# Mutating a minibinder against an SCP2 domain

The target is an SCP2 domain-containing protein from a bony vertebrate, and the sequence used here may be just one domain of it. The site is a largely hydrophobic surface formed by helices and neighboring strands, with charged residues along its rim.

Target sequence: MRRSAAGHRRSDSLGAGRDDAVRSQTGGLQSDLVFAEIGRRIRDAGQELVKKVNAVFGWEISRDGRTVREWTMDLKTGGGSLRSGASKADVIFTVSDEDFMEVVKGKLNPQKAFFSGKLKVRGNIMLSQKLEAVLKDYAKL

Starting binder, 78 residues in three helices: EEEEEAEELVRLIRERGGRTEARARMLFVMPMVLLKELAVDFIARELGGGSPEAVEEVRAAIREEARFVLRVFERLRQ

Folding the sequences together gives this model.
């Protein structure tokens, strides 16, 4: 009599799917890989970046309209750092994981993303004037 | 062609006015160029296997993006 064993798992396969879903949901977002690399680069070269940038940036990564990751990129104190979680920041960017990856890969223009509402920015927007020199360094090569 | 993209962005920014312009400038300057430079090795691995040639291709794209942004800023001053 095997009827009951098969029937019990039929109760939504959510039971079996729940175990798999829990393990799947502990997996990372694609943007997590980018921020891990950013963290390594800041550990290696952060002191020079702190001198040039002198600002703190926050990142809110969303999925389905909800923030699911927060990062703090501190290029103002010490030798710099990238930390998980929200902290006081000069500027905060909000973007979905998918759109973030499209921007990083050069497939989504960040200004068009801003005008379509995919990329949001708040905070001390006057930093753009201060940081134009950093941009010129990248452009002159 | 890239000149036409710069003119379109300038027009779009000017139509929306001051606070939108400041936000757009911030998006130009910091997170996109700096972020990509900090992640250059990751991007090169994803797009071309991480070879020195792929890294240089990514850096060249970052330089071109920075130059594009500076052209947009110059037009906004005019």
């Amino acid at each position: 009599m095997r009827r009951s064993a098969a029937g019990h798992r039929r109760s939504d396969s959510l039971g079996a799917g729940r175990d798999d879903a829990v393990r799947s949901q502990t997996g990372g977002l694609q943007s997590d890989l980018v921020f891990a690399e950013i963290g390594r680069r800041i550990r290696d070269a952060g002191q020079e970046l702190v001198k040039k940038v002198n600002a703190v940036f926050g990142w809110e990564i969303s999925r389905d309209g909800r923030t699911v990751r927060e990062w703090t990129m501190d290029l103002k104190t010490g030798g710099g750092s990238l930390r998980s979680g929200a902290s006081k920041a000069d500027v905060i960017f909000t973007v979905s994981d998918e759109d973030f990856m499209e921007v990083v890969k050069g497939k989504l223009n960040p200004q068009k993303a801003f005008f379509s509402g995919k990329l949001k920015v708040r905070g001390n927007i006057m930093l753009s004037q201060k940081l134009e020199a950093v941009l010129k360094d990248y452009a002159k090569l | 062609e890239e000149e036409e993209e710069a003119e379109e962005l300038v027009r779009l920014i000017r139509e929306r006015g001051g606070r939108t312009e400041a936000r757009a400038r911030m998006l130009f300057v910091m997170p996109m160029v700096l972020l990509k430079e900090l992640a250059v090795d990751f991007i090169a691995r994803e797009l071309g296997g991480g070879s020195p040639e792929a890294v240089e291709e990514v850096r060249a794209a970052i330089r071109e993006e920075a130059r594009f942004v500076l052209r947009v800023f110059e037009r906004l001053r005019q």

Every structure, and every gain, loss or tie described here, is a computational estimate rather than a measurement. Each candidate is compared with the parent sequence, meaning the best design so far. It carries a pair of mutations, both in the binder, so their separate effects can only be inferred.

## Arg63→Gly and Arg67→Lys

Predicted binding is essentially unchanged. Gly63 gives up the arginine's packing against target Leu141. Lys67 still rests on target Ala139 but loses the hydrogen bond to its backbone. These rim contacts appear dispensable in this pose, and the starting design remains the parent.

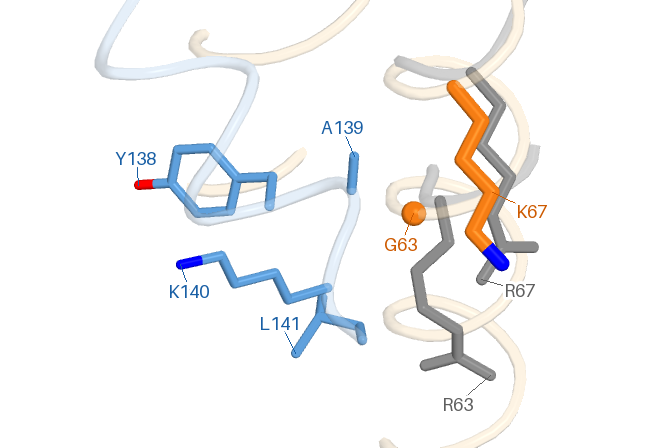
Arg63→Gly and Arg67→Lys near target Tyr138, Ala139 and Leu141, with old side chains gray, new ones orange and target residues blue. Each close-up shows one of several predicted models, with close polar atoms joined by dashes; the description keeps to bonds found in a majority of the models.

## Pro31→Arg and Leu70→Val

This pair is computed to be unfavorable. Pro31 has no steady contact, whereas Arg31 hydrogen-bonds to the backbone of target Val103 and lies against Pro110. The shorter Val70 keeps target Lys136 but no longer reaches Leu135. Lost hydrophobic contact, or the cost of bringing a charge near a nonpolar surface, may outweigh the new bond.

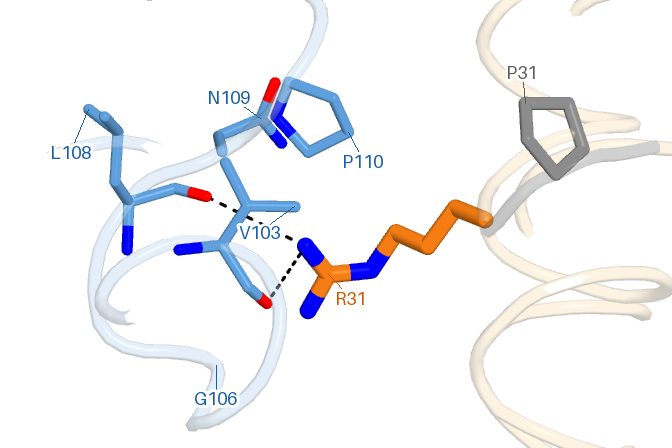
Pro31→Arg near target Val103 and Pro110, with the old binder overlaid on the new pose.

## Leu27→Glu and Ala39→Phe

The candidate is predicted to bind more weakly. Leu27 sits among target Phe93, Phe114, Leu119 and Val121, and glutamate retains only Phe114. Phe39 improves on alanine's glancing contact, meeting target Val34, Ile38, Phe100 and Val104. That probably cannot repay placing a carboxylate in a hydrophobic patch.

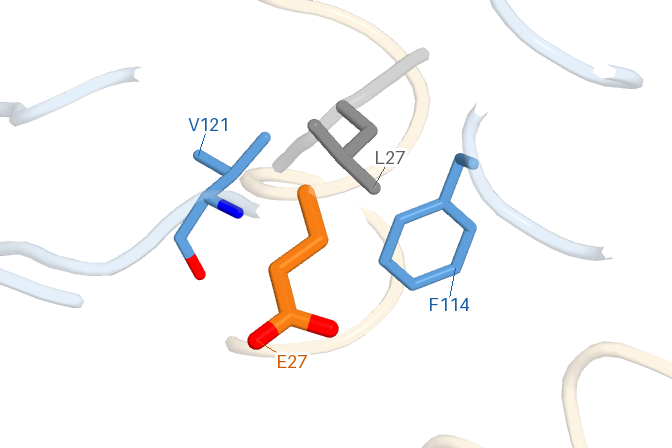
Leu27→Glu beside target Phe114 and Val121, with the old binder overlaid on the new pose.

## Leu9→His and Ala24→Arg

Predicted binding is stronger. Leu9 only grazes target Gln111, while His9 packs against it and forms a hydrogen bond. Arg24 reaches target Ile125, where alanine had no steady contact.

The pose also shifts: binder Arg25 gains target Phe115, and binder Leu27 gains Met126 and a backbone hydrogen bond to Ser128. The benefit may come from this reseating as much as from either side chain. The candidate becomes the parent sequence.

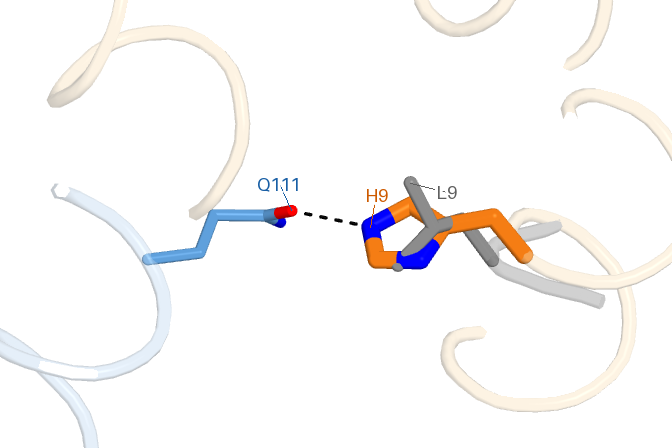
Leu9→His beside target Gln111, with the old binder overlaid on the new pose.

## Val29→Ile and Leu35→Tyr

The result is a large predicted loss. Ile29 touches target Gln111 just as valine does. Leu35 occupies a pocket of target Ile38, Trp59 and Phe100. Tyrosine leaves Ile38, extends to Val103 and Val104, and hydrogen-bonds to the Val104 backbone. Its ring may be too bulky to let the helix settle, which would fit binder Leu27 losing its bond to target Ser128.

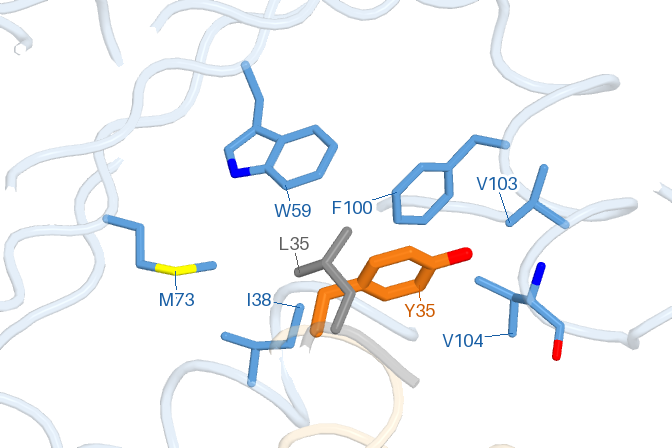
Leu35→Tyr among target Ile38, Trp59, Phe100, Val103 and Val104.

## Leu38→Ser and Arg63→Ala

Predicted binding is far weaker, and the complex cannot be modelled with confidence. In the parent, binder Leu38 nestles against target Ile38, Arg41 and Ile42, while Arg63 contacts target Ala139 and Leu141. Since glycine at 63 was tolerated, albeit in the earlier pose, suspicion falls on the small, polar serine.

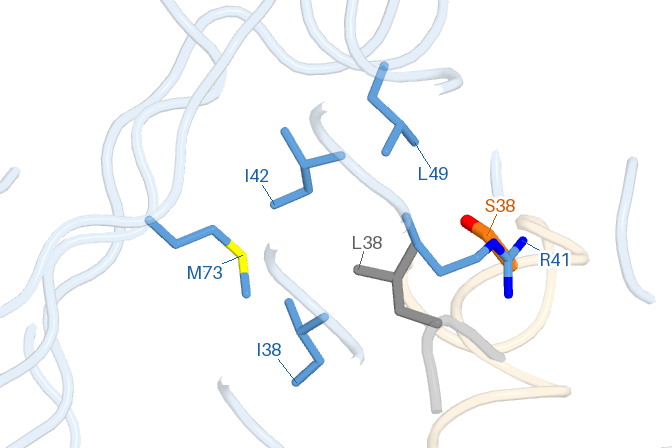
Leu38→Ser near target Ile38, Arg41 and Ile42, with the variant overlaid on the parent's pose.

## Arg23→Lys and Leu35→Val

Together these give a predicted gain. Lys23 preserves arginine's hydrogen bond to target Gln129 and adds packing against Met126. Val35 keeps leucine's partners, target Ile38, Trp59 and Phe100, and nearby binder Met32 trades target Phe93 for Phe100. A smaller side chain may seat more comfortably in this pocket, though the lysine could equally be responsible. Both mutations pass into the parent sequence.

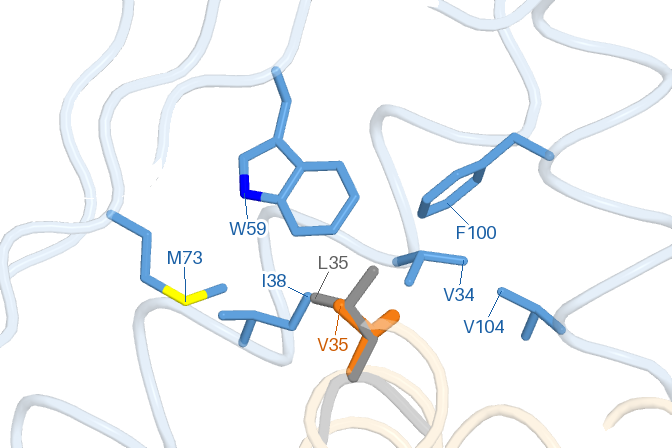
Leu35→Val among target Ile38, Trp59 and Phe100.

## Leu34→Asn and Val35→Ile

This combination is computed to be strongly unfavorable. Asn34 keeps leucine's contact with target Tyr138 and adds a hydrogen bond to it. Ile35 meets the same pocket residues as valine. The local contacts therefore do not explain the loss, although partly burying an amide could be costly and isoleucine may fit differently. Farther away, binder Lys23 loses its bond to target Gln129.

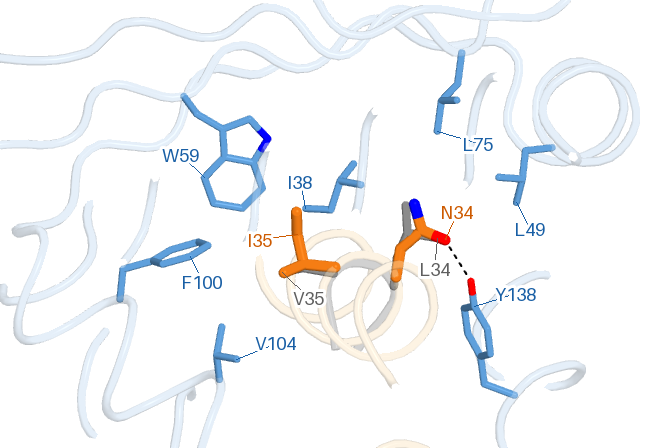
Val35→Ile and Leu34→Asn near target Ile38, Trp59, Phe100 and Tyr138.

## His9→Trp and Leu34→Ile

The candidate shows a predicted loss. His9 has no steady contact in the current parent, whereas tryptophan reaches target Gln111. Ile34 keeps target Tyr138 and adds Val134. Meanwhile, binder Lys23 and Leu27 both lose interactions with target Gln129, suggesting that the added packing comes at the expense of fit elsewhere.

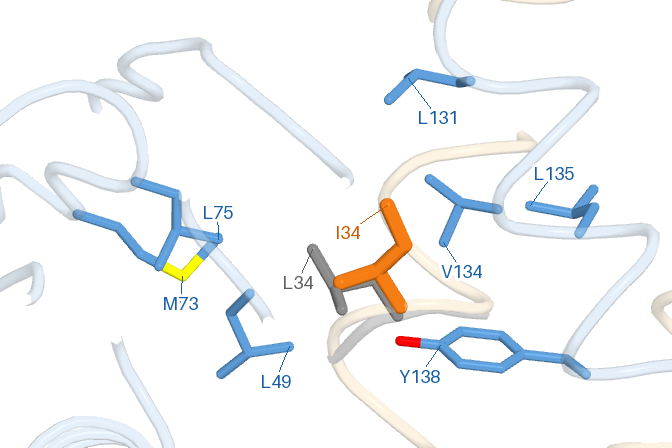
Leu34→Ile near target Val134, Leu135 and Tyr138.

## His9→Trp and Glu37→Asp

Binding is predicted to weaken. Trp9 now spreads across target Gln111, Lys112 and Phe115. Binder Asp37 retains glutamate's hydrogen bond to target Tyr138 and the backbone bond to Arg41, but loses the salt bridge with that arginine. Aspartate, one methylene shorter, probably cannot reach. Tryptophan may also contribute, since both candidates carrying it fall behind.

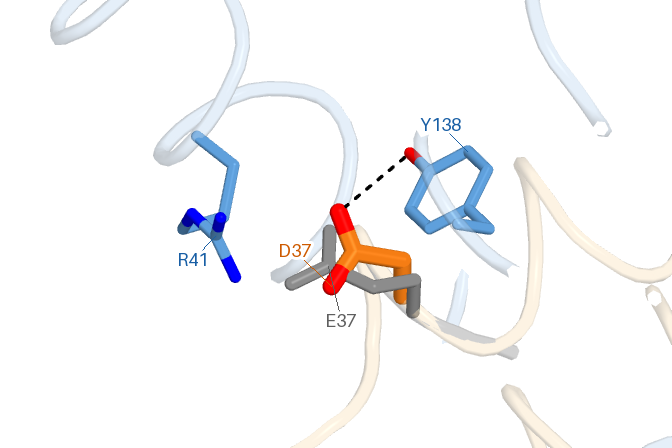
Glu37→Asp beside target Arg41 and Tyr138.

## Leu27→Val and Met30→Ile

These mutations are computed to be unfavorable. Val27 keeps target Ile125 and Ser128 and gains Val91, but loses Met126, Gln129 and the backbone bond to Ser128. Ile30 holds target Leu131 and Leu135 without methionine's reach to Gln129 and Glu132. Shorter, β-branched side chains seem to cover this target helix less well.

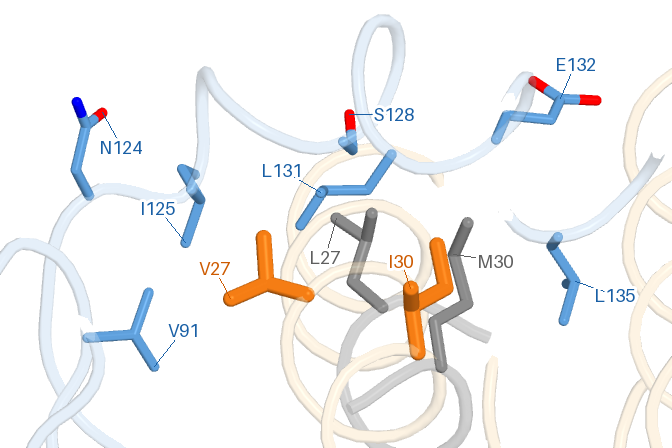
Leu27→Val and Met30→Ile near target Val91, Ile125, Ser128, Leu131 and Leu135.

## Arg25→Glu and Met30→Tyr

Predicted binding is weaker. Arg25 lies against target Gln111 and Phe115, which glutamate only brushes. An aromatic face generally suits arginine's long, cationic side chain better than a carboxylate. Tyr30 keeps target Leu131, Glu132 and Leu135 but loses Gln129, perhaps because a rigid ring cannot follow the surface as methionine does.

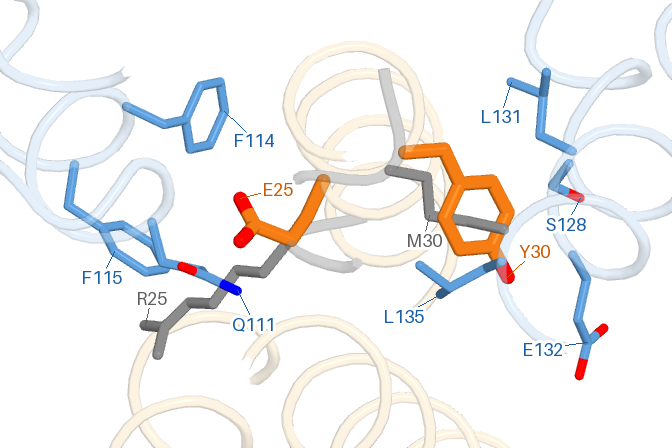
Met30→Tyr and Arg25→Glu near target Gln111, Phe115, Leu131, Glu132 and Leu135.

## Met30→Ile and Phe42→Trp

The pair is predicted to bind more weakly. Ile30 again gives up target Gln129 and Glu132. Trp42 covers the same target residues as phenylalanine, Leu33, Val34, Glu37 and Met101, so its bulk brings no new partner. The recurring loss of reach at position 30 is a plausible cause, though it is never tested alone.

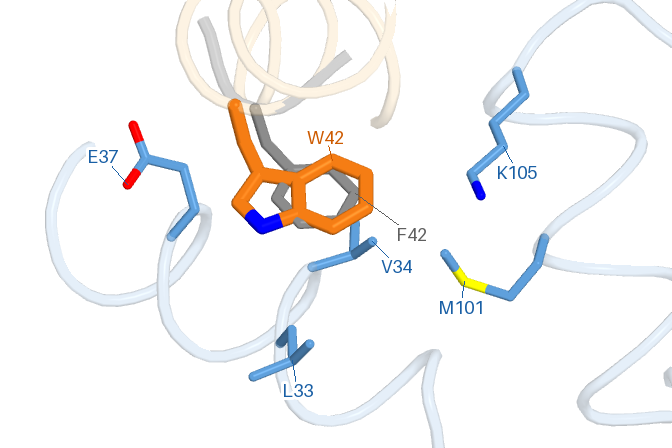
Phe42→Trp against target Leu33, Val34, Glu37 and Met101.

## Val33→Met and Lys36→Ala

A large loss is predicted. Met33, like valine, touches target Leu135. Lys36 lays its aliphatic stem along target Val103 and Val104 and hydrogen-bonds to the Val103 backbone, while alanine retains only a faint contact with Val104. Removing this combined polar and nonpolar anchor is the likelier explanation, although methionine could also crowd the interface.

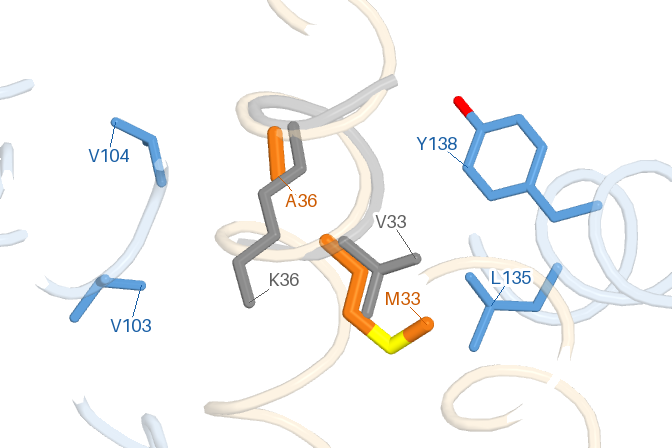
Lys36→Ala and Val33→Met near target Val103, Val104, Leu135 and Tyr138.

## Leu38→Gln and Leu70→Lys

This candidate is computed to be highly unfavorable, and no reliable binding geometry emerges. In the parent, binder Leu38 lies against target Ile38 and Arg41, and Leu70 against target Glu132, Leu135 and Lys136. Both mutations put polar groups into hydrophobic contacts. Glutamine is close to leucine in size, so the echo of the serine result suggests that position 38 needs nonpolar character, though Lys70 may share the blame.

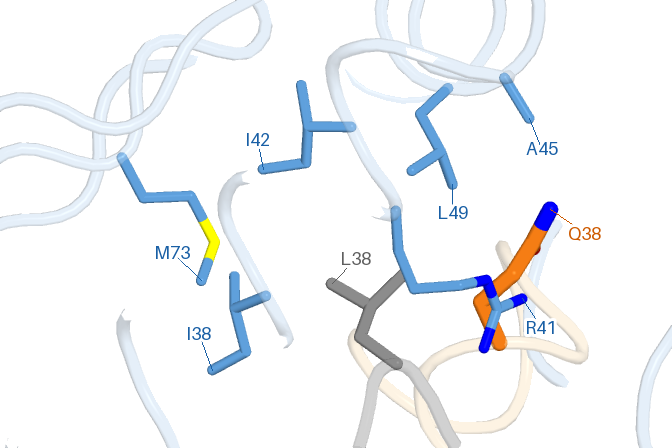
Leu38→Gln near target Ile38, Arg41 and Ile42, with the variant overlaid on the parent's pose.

## Phe28→Trp and Glu46→Trp

The outcome is a predicted loss. Phe28 fits against target Phe114, Val121 and Ile125, and the larger tryptophan loses Ile125. Trp46 adds packing on target Gln30 and Met101 but forfeits glutamate's salt bridge to Lys105. The extra aromatic surface apparently does not make up for a poorer fit and a lost charge pair.

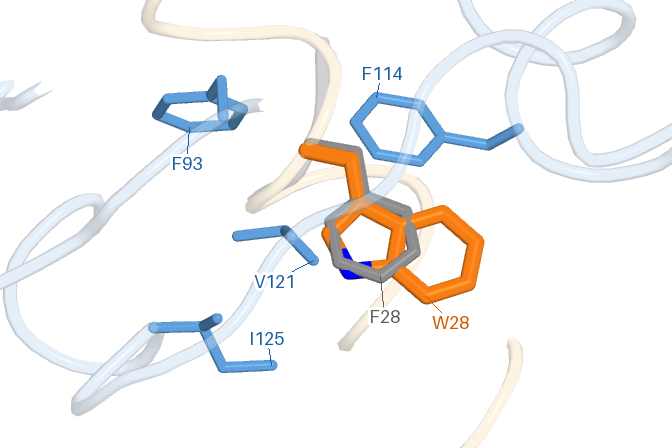
Phe28→Trp among target Phe93, Phe114, Val121 and Ile125.

## The final design

The best design carries Leu9→His, Arg23→Lys, Ala24→Arg and Leu35→Val. It is predicted to bind far more tightly than the start, with a confidently modelled interface. Neither His9 nor Arg24 keeps a steady target contact, so any benefit from them may be indirect.

Final sequence: EEEEEAEEHVRLIRERGGRTEAKRRMLFVMPMVLVKELAVDFIARELGGGSPEAVEEVRAAIREEARFVLRVFERLRQ

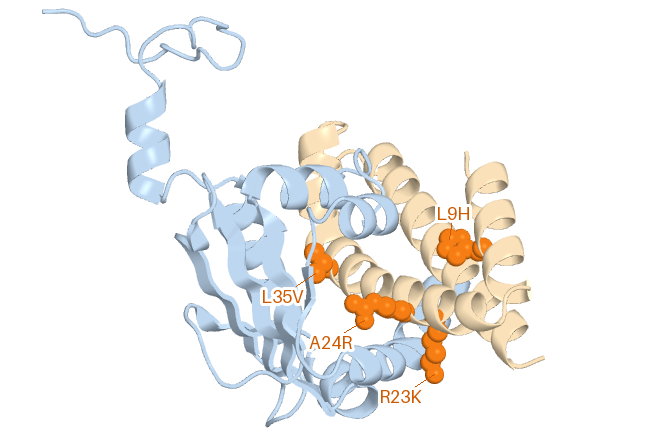
The final complex, with the target pale blue, the binder pale orange and the mutated side chains as orange spheres.

## What this target wants from a binder

The predictions favor an interface carried by the binder's second helix, with hydrophobic side chains of well-matched size. Binder Val35 suits the pocket of target Ile38, Trp59 and Phe100, and binder Leu38 covers target Ile38 beside it. Binder Leu27 and flexible Met30 follow the target helix from Ile125 to Leu135, while binder Phe28 meets Phe114. Binder Leu34 against target Tyr138, Phe42 against Met101, and third-helix Leu70 against Leu135 extend this surface.

Around it, the models favor long charged side chains: binder Lys23 to target Gln129, Arg25 over Phe115, Lys36 to the Val103 backbone, Glu37 to Arg41, and Glu46 to Lys105.

With the caveat that mutations come in pairs, the predictions argue against polar residues at binder positions 27, 34 and 38, larger rings at 28 and 35, β-branching at 27 and 30, and shortening at 36 or 37. An added hydrogen bond or extra packing does not by itself signal a predicted gain, because the rest of the helix must stay seated.